Designing a minibinder against an ABM domain-containing protein

The target is an ABM domain-containing protein from Pseudomonadota, possibly a single domain of it: MIAVSARVLLASPQDTERFCELAVGLIEPTRQEPGCTLYAMARDIADDCVVWISEEWDSNAHLDAHLRTDHIAQFLGELANVNIVSMEDKKYEVSSVGHVEMPPATNA

The starting binder has 63 residues: MKTEAEKRRDLRDYLREKLENPEELDLKDFFNAVFHSGVIPNAAEGRMISRLSDLWLERKRRQ

The predicted pose of the binder on its target:
Amino acid sequence: MIAVSARVLLASPQDTERFCELAVGLIEPTRQEPGCTLYAMARDIADDCVVWISEEWDSNAHLDAHLRTDHIAQFLGELANVNIVSMEDKKYEVSSVGHVEMPPATNA
Amino acid sequence: MKTEAEKRRDLRDYLREKLENPEELDLKDFFNAVFHSGVIPNAAEGRMISRLSDLWLERKRRQ
């Protein structure tokens, strides 16, 4: 299983709004792709210029196919006029998935 | 370490080379070249990016 976390830094809050307007069109097509188990974008509540992208894919092959889709190509062309300062992405090769467990109470 | 001017020249050279040879464009490589260039594309570079996106989509429709 592959997880991706990306931090998109925009040059202004206006660029963030434009990015979000364009990005909404990616959501449903991407969620319908083979091997996509999570695809979501969220605005950073502490920074008007940051958007987070969270993705989960069954394999590297599925992620590679995603990056060659028509909807990614369309999005890339539309973003040419949005001032993106940086996109910092991390890919994680994940061996297991589980719930976060509450720590036991301590009697210090 | 590359300067901003060197990074921009590298981006423009990539975009021009792919515009001359659009059948060689791989979308994953294109995505990385744009977003990991280290510079914000200017208006002229943005038009080249948009044109390459259109050419890639047109090539896909022919297949």

All structures and binding changes described here are computed predictions, not measurements.

Q: With the edit G46K, would the binder be predicted to hold the target more firmly?

A: Yes, more firmly in the model. Gly46, in the binder's third helix, only grazes target Ala80. Lysine rests against that alanine and hydrogen-bonds to target Asn83, so its long stem and polar tip probably both help. Binder Phe31 also gains contact with target Leu67 and Ile72, and binder Phe35 with target Phe75. This design becomes the baseline, on which further edits are made and judged.

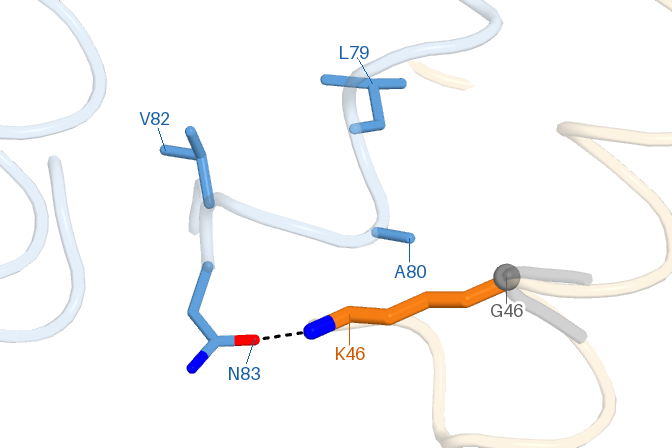
G46K, with the old residue in gray, the new one in orange, and target Leu79, Ala80, Val82 and Asn83 in blue. Here and below, any dashes link polar atoms that lie close in one sampled model; the discussion ignores those that don't recur across predictions.

Q: Should F35V be considered a predicted downgrade from the baseline?

A: No, essentially a lateral move. Phe35, in the binder's second helix, lies against target Phe75, Leu76, Leu79, Ile84 and Met87, with a backbone hydrogen bond to the last. Valine keeps only the packing against Met87. The contacts do not explain why this costs so little. The baseline retains Phe35.

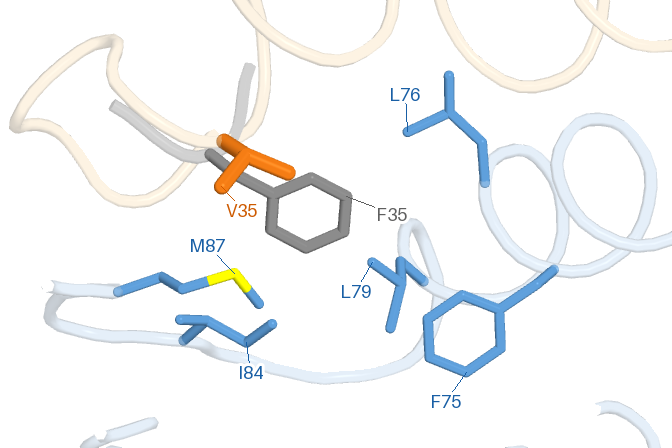
F35V beside target Phe75, Leu76, Leu79, Ile84 and Met87.

Q: Does K46I raise predicted binding?

A: It doesn't; predicted binding falls, and the binder's position on the target becomes uncertain. Isoleucine's side chain cannot replace the lysine's hydrogen bond to target Asn83, which may account for the loss. The binder keeps Lys46.

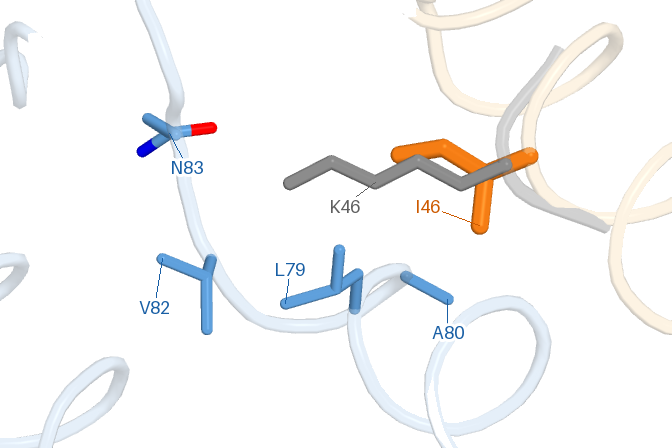
K46I beside target Leu79, Ala80, Val82 and Asn83.

Q: Is F30Y+F35L+S50D+L57M predicted to be a stronger binder than the baseline?

A: No, it is modelled as far weaker, with no reliable bound arrangement. In the baseline, binder Phe30 and Phe35 share target Leu76, while on the binder's third helix Ser50 skims target Gly77 and Leu57 meets target Asp70 and Ala73. A new hydroxyl or negative charge near this largely nonpolar surface could be costly, but no edit can be singled out. None is kept.

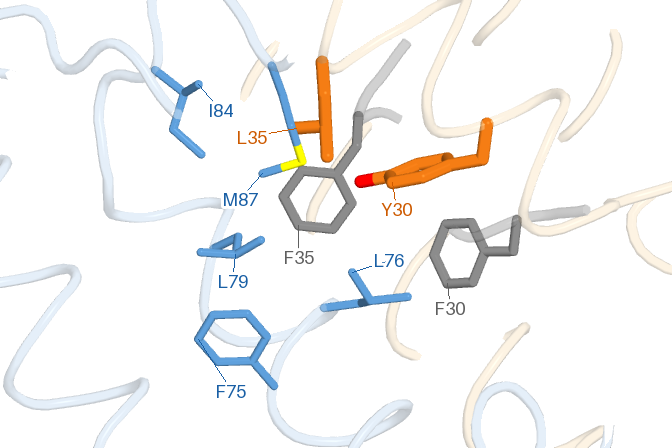
F35L and F30Y with target Phe75, Leu76, Leu79, Ile84 and Met87.

Q: For F35Y+L57V+K60F, in which direction does computed binding move, if any?

A: Sharply downward, and the predicted complex is unreliable. Phenylalanine cannot keep the salt bridge from Lys60, on the binder's third helix, to target Asp70. The other edits bring a hydroxyl to the hydrophobic patch around target Leu79 and shorten the side chain over target Ala73. Any of these might hurt, and the baseline stands.

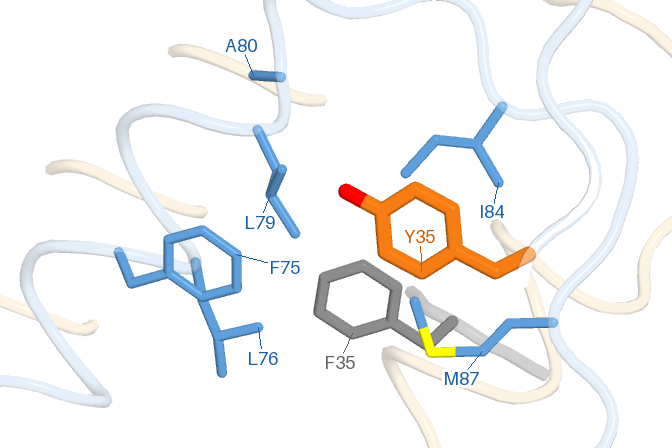
F35Y among target Phe75, Leu76, Leu79, Ile84 and Met87.

Q: Is L27F expected to enhance or reduce affinity?

A: It is expected to reduce it greatly. Leu27, in the binder's second helix, nestles among target Leu67, Arg68, Ile72 and Ala73. With phenylalanine, the binder finds no convincing placement. Both residues are hydrophobic, so the ring's size or shape is the likely problem. Leucine stays.

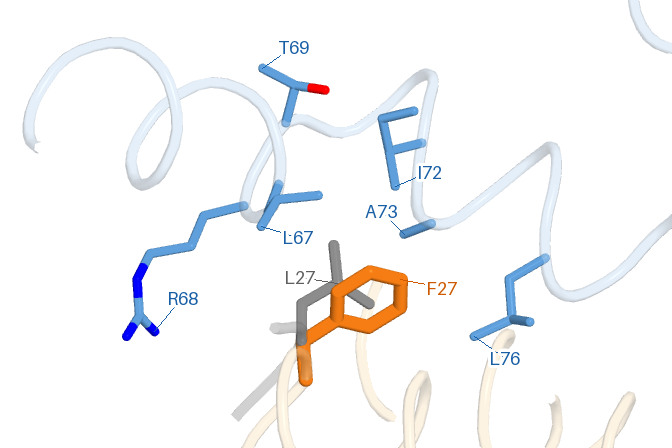
L27F among target Leu67, Arg68, Ile72 and Ala73.

Q: Given D26E+K46I+I49M+L57I, would the modelled binder grip more firmly?

A: No, its predicted grip is much looser, and its new contacts cannot be trusted. In the baseline, binder loop residue Asp26 forms a salt bridge with target Arg68, binder Ile49 brushes target Leu76 and Leu79, and binder Leu57 covers target Ala73. These three edits preserve charge or hydrophobicity but change shape. K46I alone does less harm, which suggests that at least one of them adds to the loss. All are discarded.

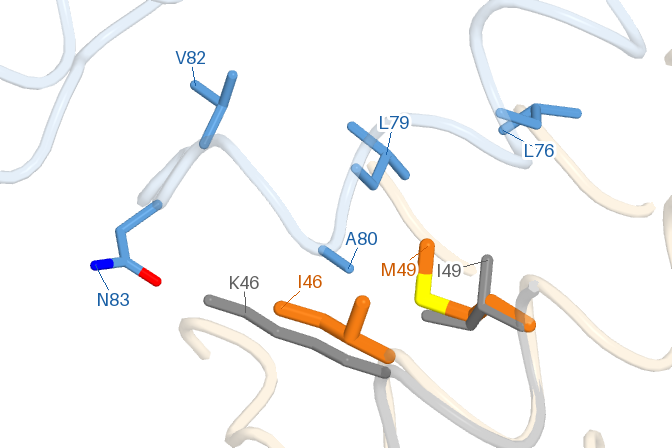
K46I and I49M, overlaid on the earlier design's pose, with target Leu76, Leu79, Ala80, Val82 and Asn83.

Q: Does F30L count as a downgrade in predicted binding?

A: No, it is a large predicted upgrade. At this position in the binder's second helix, both side chains lean on target Leu76. Nearby, binder Phe31 loses contact with target Ile72, and binder Phe35 with target Phe75. The smaller leucine may let the helix settle better, but the contacts do not explain the gain. F30L joins G46K in the baseline.

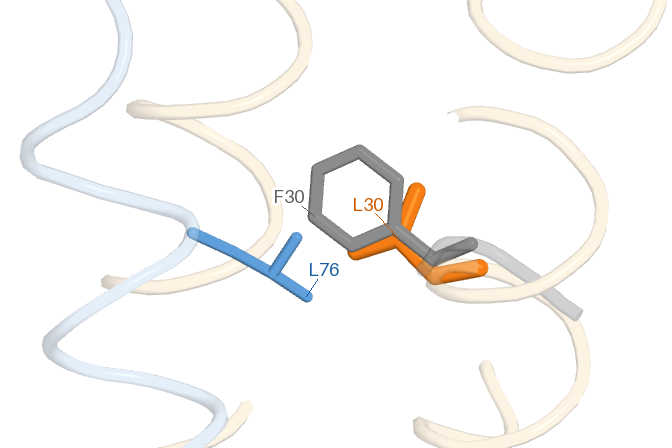
F30L next to target Leu76.

Q: Does L27R+K28Q+F31Y+F35Y raise computed binding?

A: It doesn't; computed binding drops steeply, leaving no dependable complex. These second-helix edits put a positive charge beside target Arg68, remove binder Lys28's salt bridge to target Asp64, and add hydroxyls to rings that touch target Leu76. Each is a plausible cause, though none is tested alone. The baseline is unchanged.

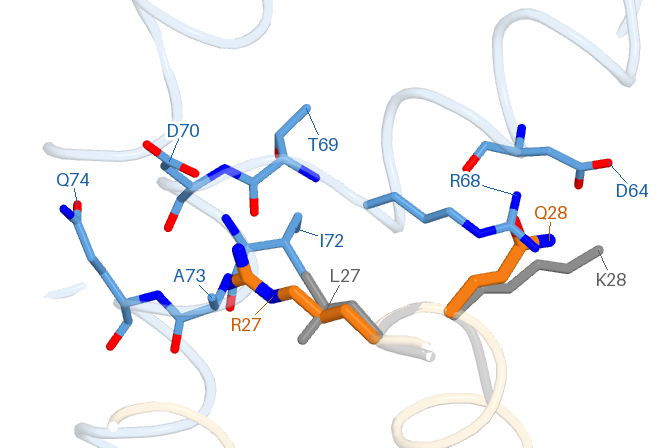
L27R and K28Q, overlaid on the earlier design's pose, with target Asp64, Arg68, Ile72 and Ala73.

Q: Is the L27I design predicted to bind more strongly than the baseline?

A: No, it is predicted to be far weaker. Isoleucine keeps leucine's contacts with target Arg68 and Ala73 but exchanges target Ile72 for Leu76. Since the two side chains are the same size, this result and L27F together suggest that the site is selective for shape. Binder Leu27 remains.

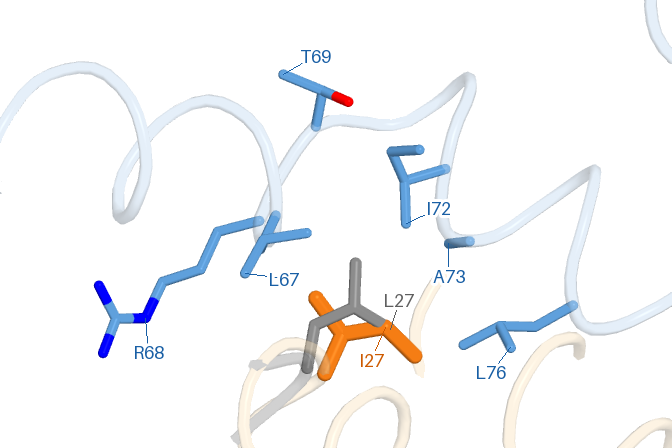
L27I with target Arg68, Ile72, Ala73 and Leu76.

Q: Which way, if at all, does L27P+H36R+K46M+I49V shift modelled binding?

A: Modelled binding shifts far downward. Binder Pro27 keeps target Arg68 but loses Ile72 and Ala73. In a binder loop, Arg36 turns a hydrogen bond with target Asp89 into a salt bridge. Binder Met46 meets target Leu79 and Ala80 but lacks the hydrogen bond that the baseline's lysine now makes to target Val82's backbone. Binder Val49 still touches target Leu76. Earlier single edits make positions 27 and 46 the likeliest culprits. Nothing carries forward.

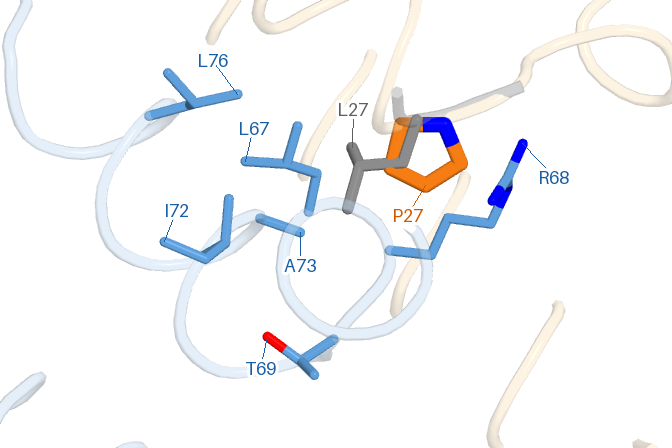
L27P with target Leu67, Arg68, Ile72 and Ala73.

Q: Should E20A+S53A+D54E+K60R be expected to enhance affinity or reduce it?

A: It is expected to enhance it. In the binder's third helix, Ser53 makes only glancing contact with target Ala73, Leu76 and Gly77, whereas alanine sits against Leu76. Binder Arg60 preserves the salt bridge to target Asp70, and binder positions 20 and 54 make no lasting contact before or after. Nonpolar, helix-favoring alanine plausibly suits position 53, but the credit belongs to the group. All four edits enter the baseline.

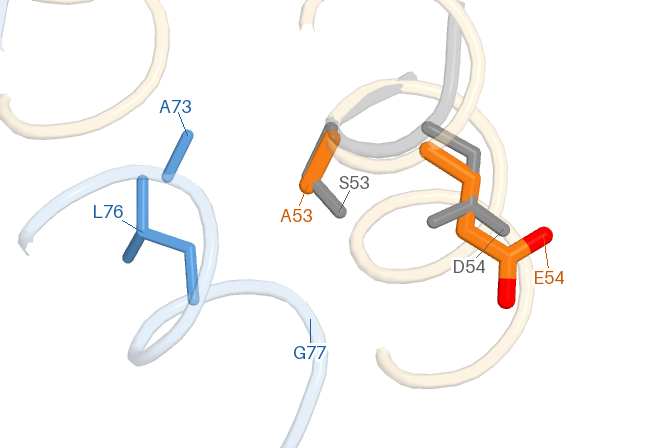
S53A and D54E with target Ala73, Leu76 and Gly77.

Q: With S50A, would the binder be expected to hold on more firmly?

A: No, about as firmly as before in the prediction. Binder Ser50 now rests on target Gly77 and hydrogen-bonds to its backbone. Alanine keeps the contact without the bond, so the hydroxyl appears dispensable. The baseline keeps serine.

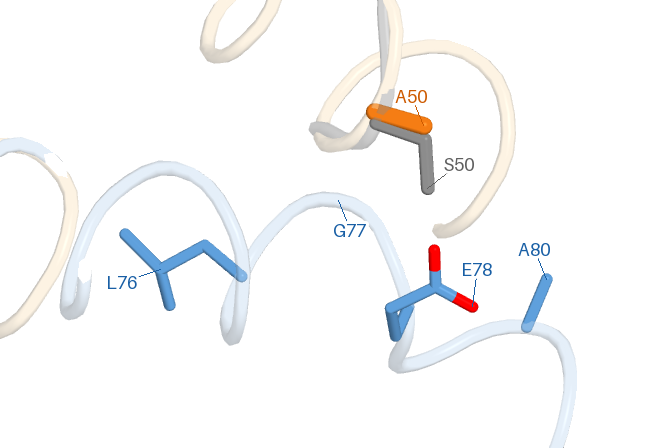
S50A beside target Leu76, Gly77, Glu78 and Ala80.

Q: Is F35S+K46L+A53M+L57Y a predicted downgrade from the baseline?

A: Yes, a severe predicted downgrade, with no clear binding position. Binder position 35 gives up a ring lying on target Leu76, Leu79 and Met87, and position 46 loses its polar tip. Binder positions 53 and 57 grow bulkier against the target helix bearing Ala73 and Leu76. Lost contacts and crowding could both contribute, and the edits are dropped.

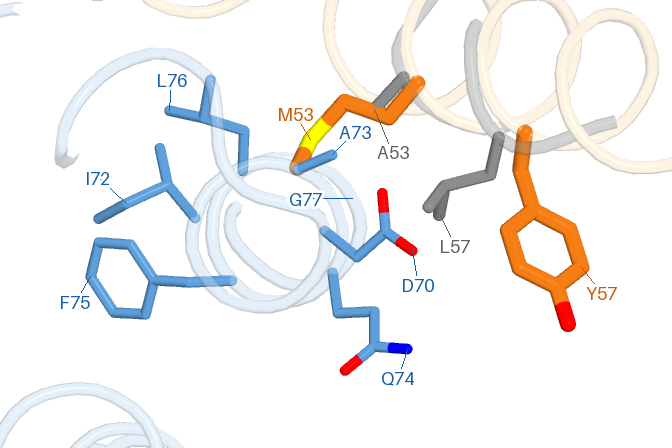
L57Y and A53M, overlaid on the earlier design's pose, with target Asp70, Ala73, Gln74 and Leu76.

Q: Does K28A+V34I+K46I raise binding in the model?

A: It doesn't; modelled binding falls a long way. Binder Ala28 still touches target Leu67 and Arg68 and gains a backbone hydrogen bond to Leu67, but the salt bridge to target Asp64 disappears. Binder Ile34 stays on target Leu76, while binder Ile46 trades the bond to target Val82 for contact with Leu79. Packing elsewhere shows both gains and losses. The missing lysine interactions are a reasonable explanation, although K28A is not isolated. The baseline holds.

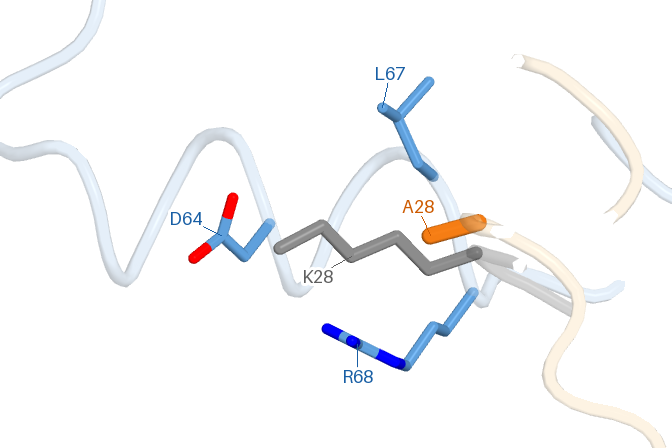
K28A with target Asp64, Leu67 and Arg68.

Q: Is N21H+V34A+I40A expected to be affinity-enhancing or affinity-reducing?

A: It is expected to be enhancing. Binder loop position 21 has no steady contact either way. Alanine at binder position 34, in the second helix, draws back from target Leu76, and alanine at loop position 40 draws back from target Val85. Meanwhile, binder Lys46 and Ile49 reach target Leu79, and binder Ser50 gains a hydrogen bond to target Leu76's backbone. Trimming the side chains may let the third helix sit closer, but the effects cannot be separated. All three edits are kept.

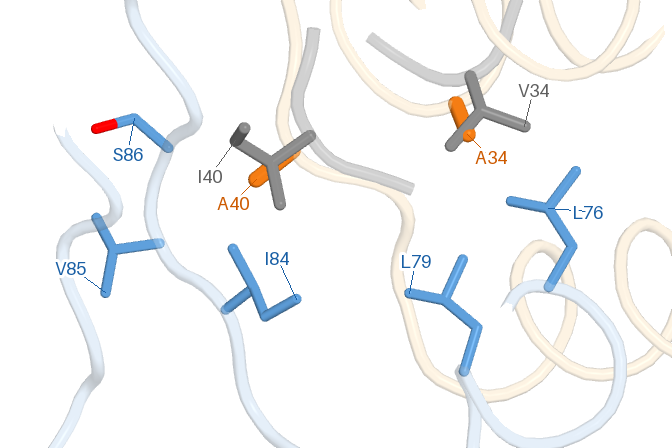
I40A and V34A with target Leu76, Leu79, Ile84, Val85 and Ser86.

The best design overall carries E20A+N21H+F30L+V34A+I40A+G46K+S53A+D54E+K60R and is predicted to bind far better than the start, with a confidently modelled interface: MKTEAEKRRDLRDYLREKLAHPEELDLKDLFNAAFHSGVAPNAAEKRMISRLAELWLERRRRQ

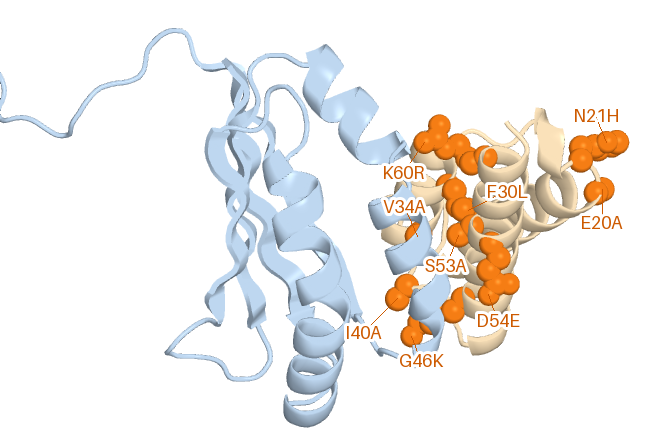
The final complex, with the target pale blue, the binder pale orange, and side chains that differ from the start as orange spheres.

The predictions favor a binder that fits hydrophobic side chains closely along the target's helical surface from Leu67 to Ala80. Single edits give the clearest support for binder Leu27 against target Ile72 and Ala73, binder Leu30 against target Leu76, and binder Lys46, which crosses target Ala80 to hydrogen-bond with the loop beyond. Binder Phe31, Phe35, Ile49, Trp56 and Leu57 extend the packing, though valine serves about as well at 35. Serine and alanine both suit position 50, and alanines at 34, 40 and 53 are favored as parts of combined edits.

Around this core, the favored design pairs binder Asp26 with target Arg68, binder Lys28 with target Asp64, binder His36 with target Asp89, and binder Arg60 with target Asp70. The predictions argue most directly against reshaping binder Leu27 or replacing binder Lys46 with a purely hydrophobic residue. Less certainly, since these edits come in groups, they disfavor removing the salt bridges, adding polar groups to the hydrophobic core, and adding bulk at binder positions 53 and 57.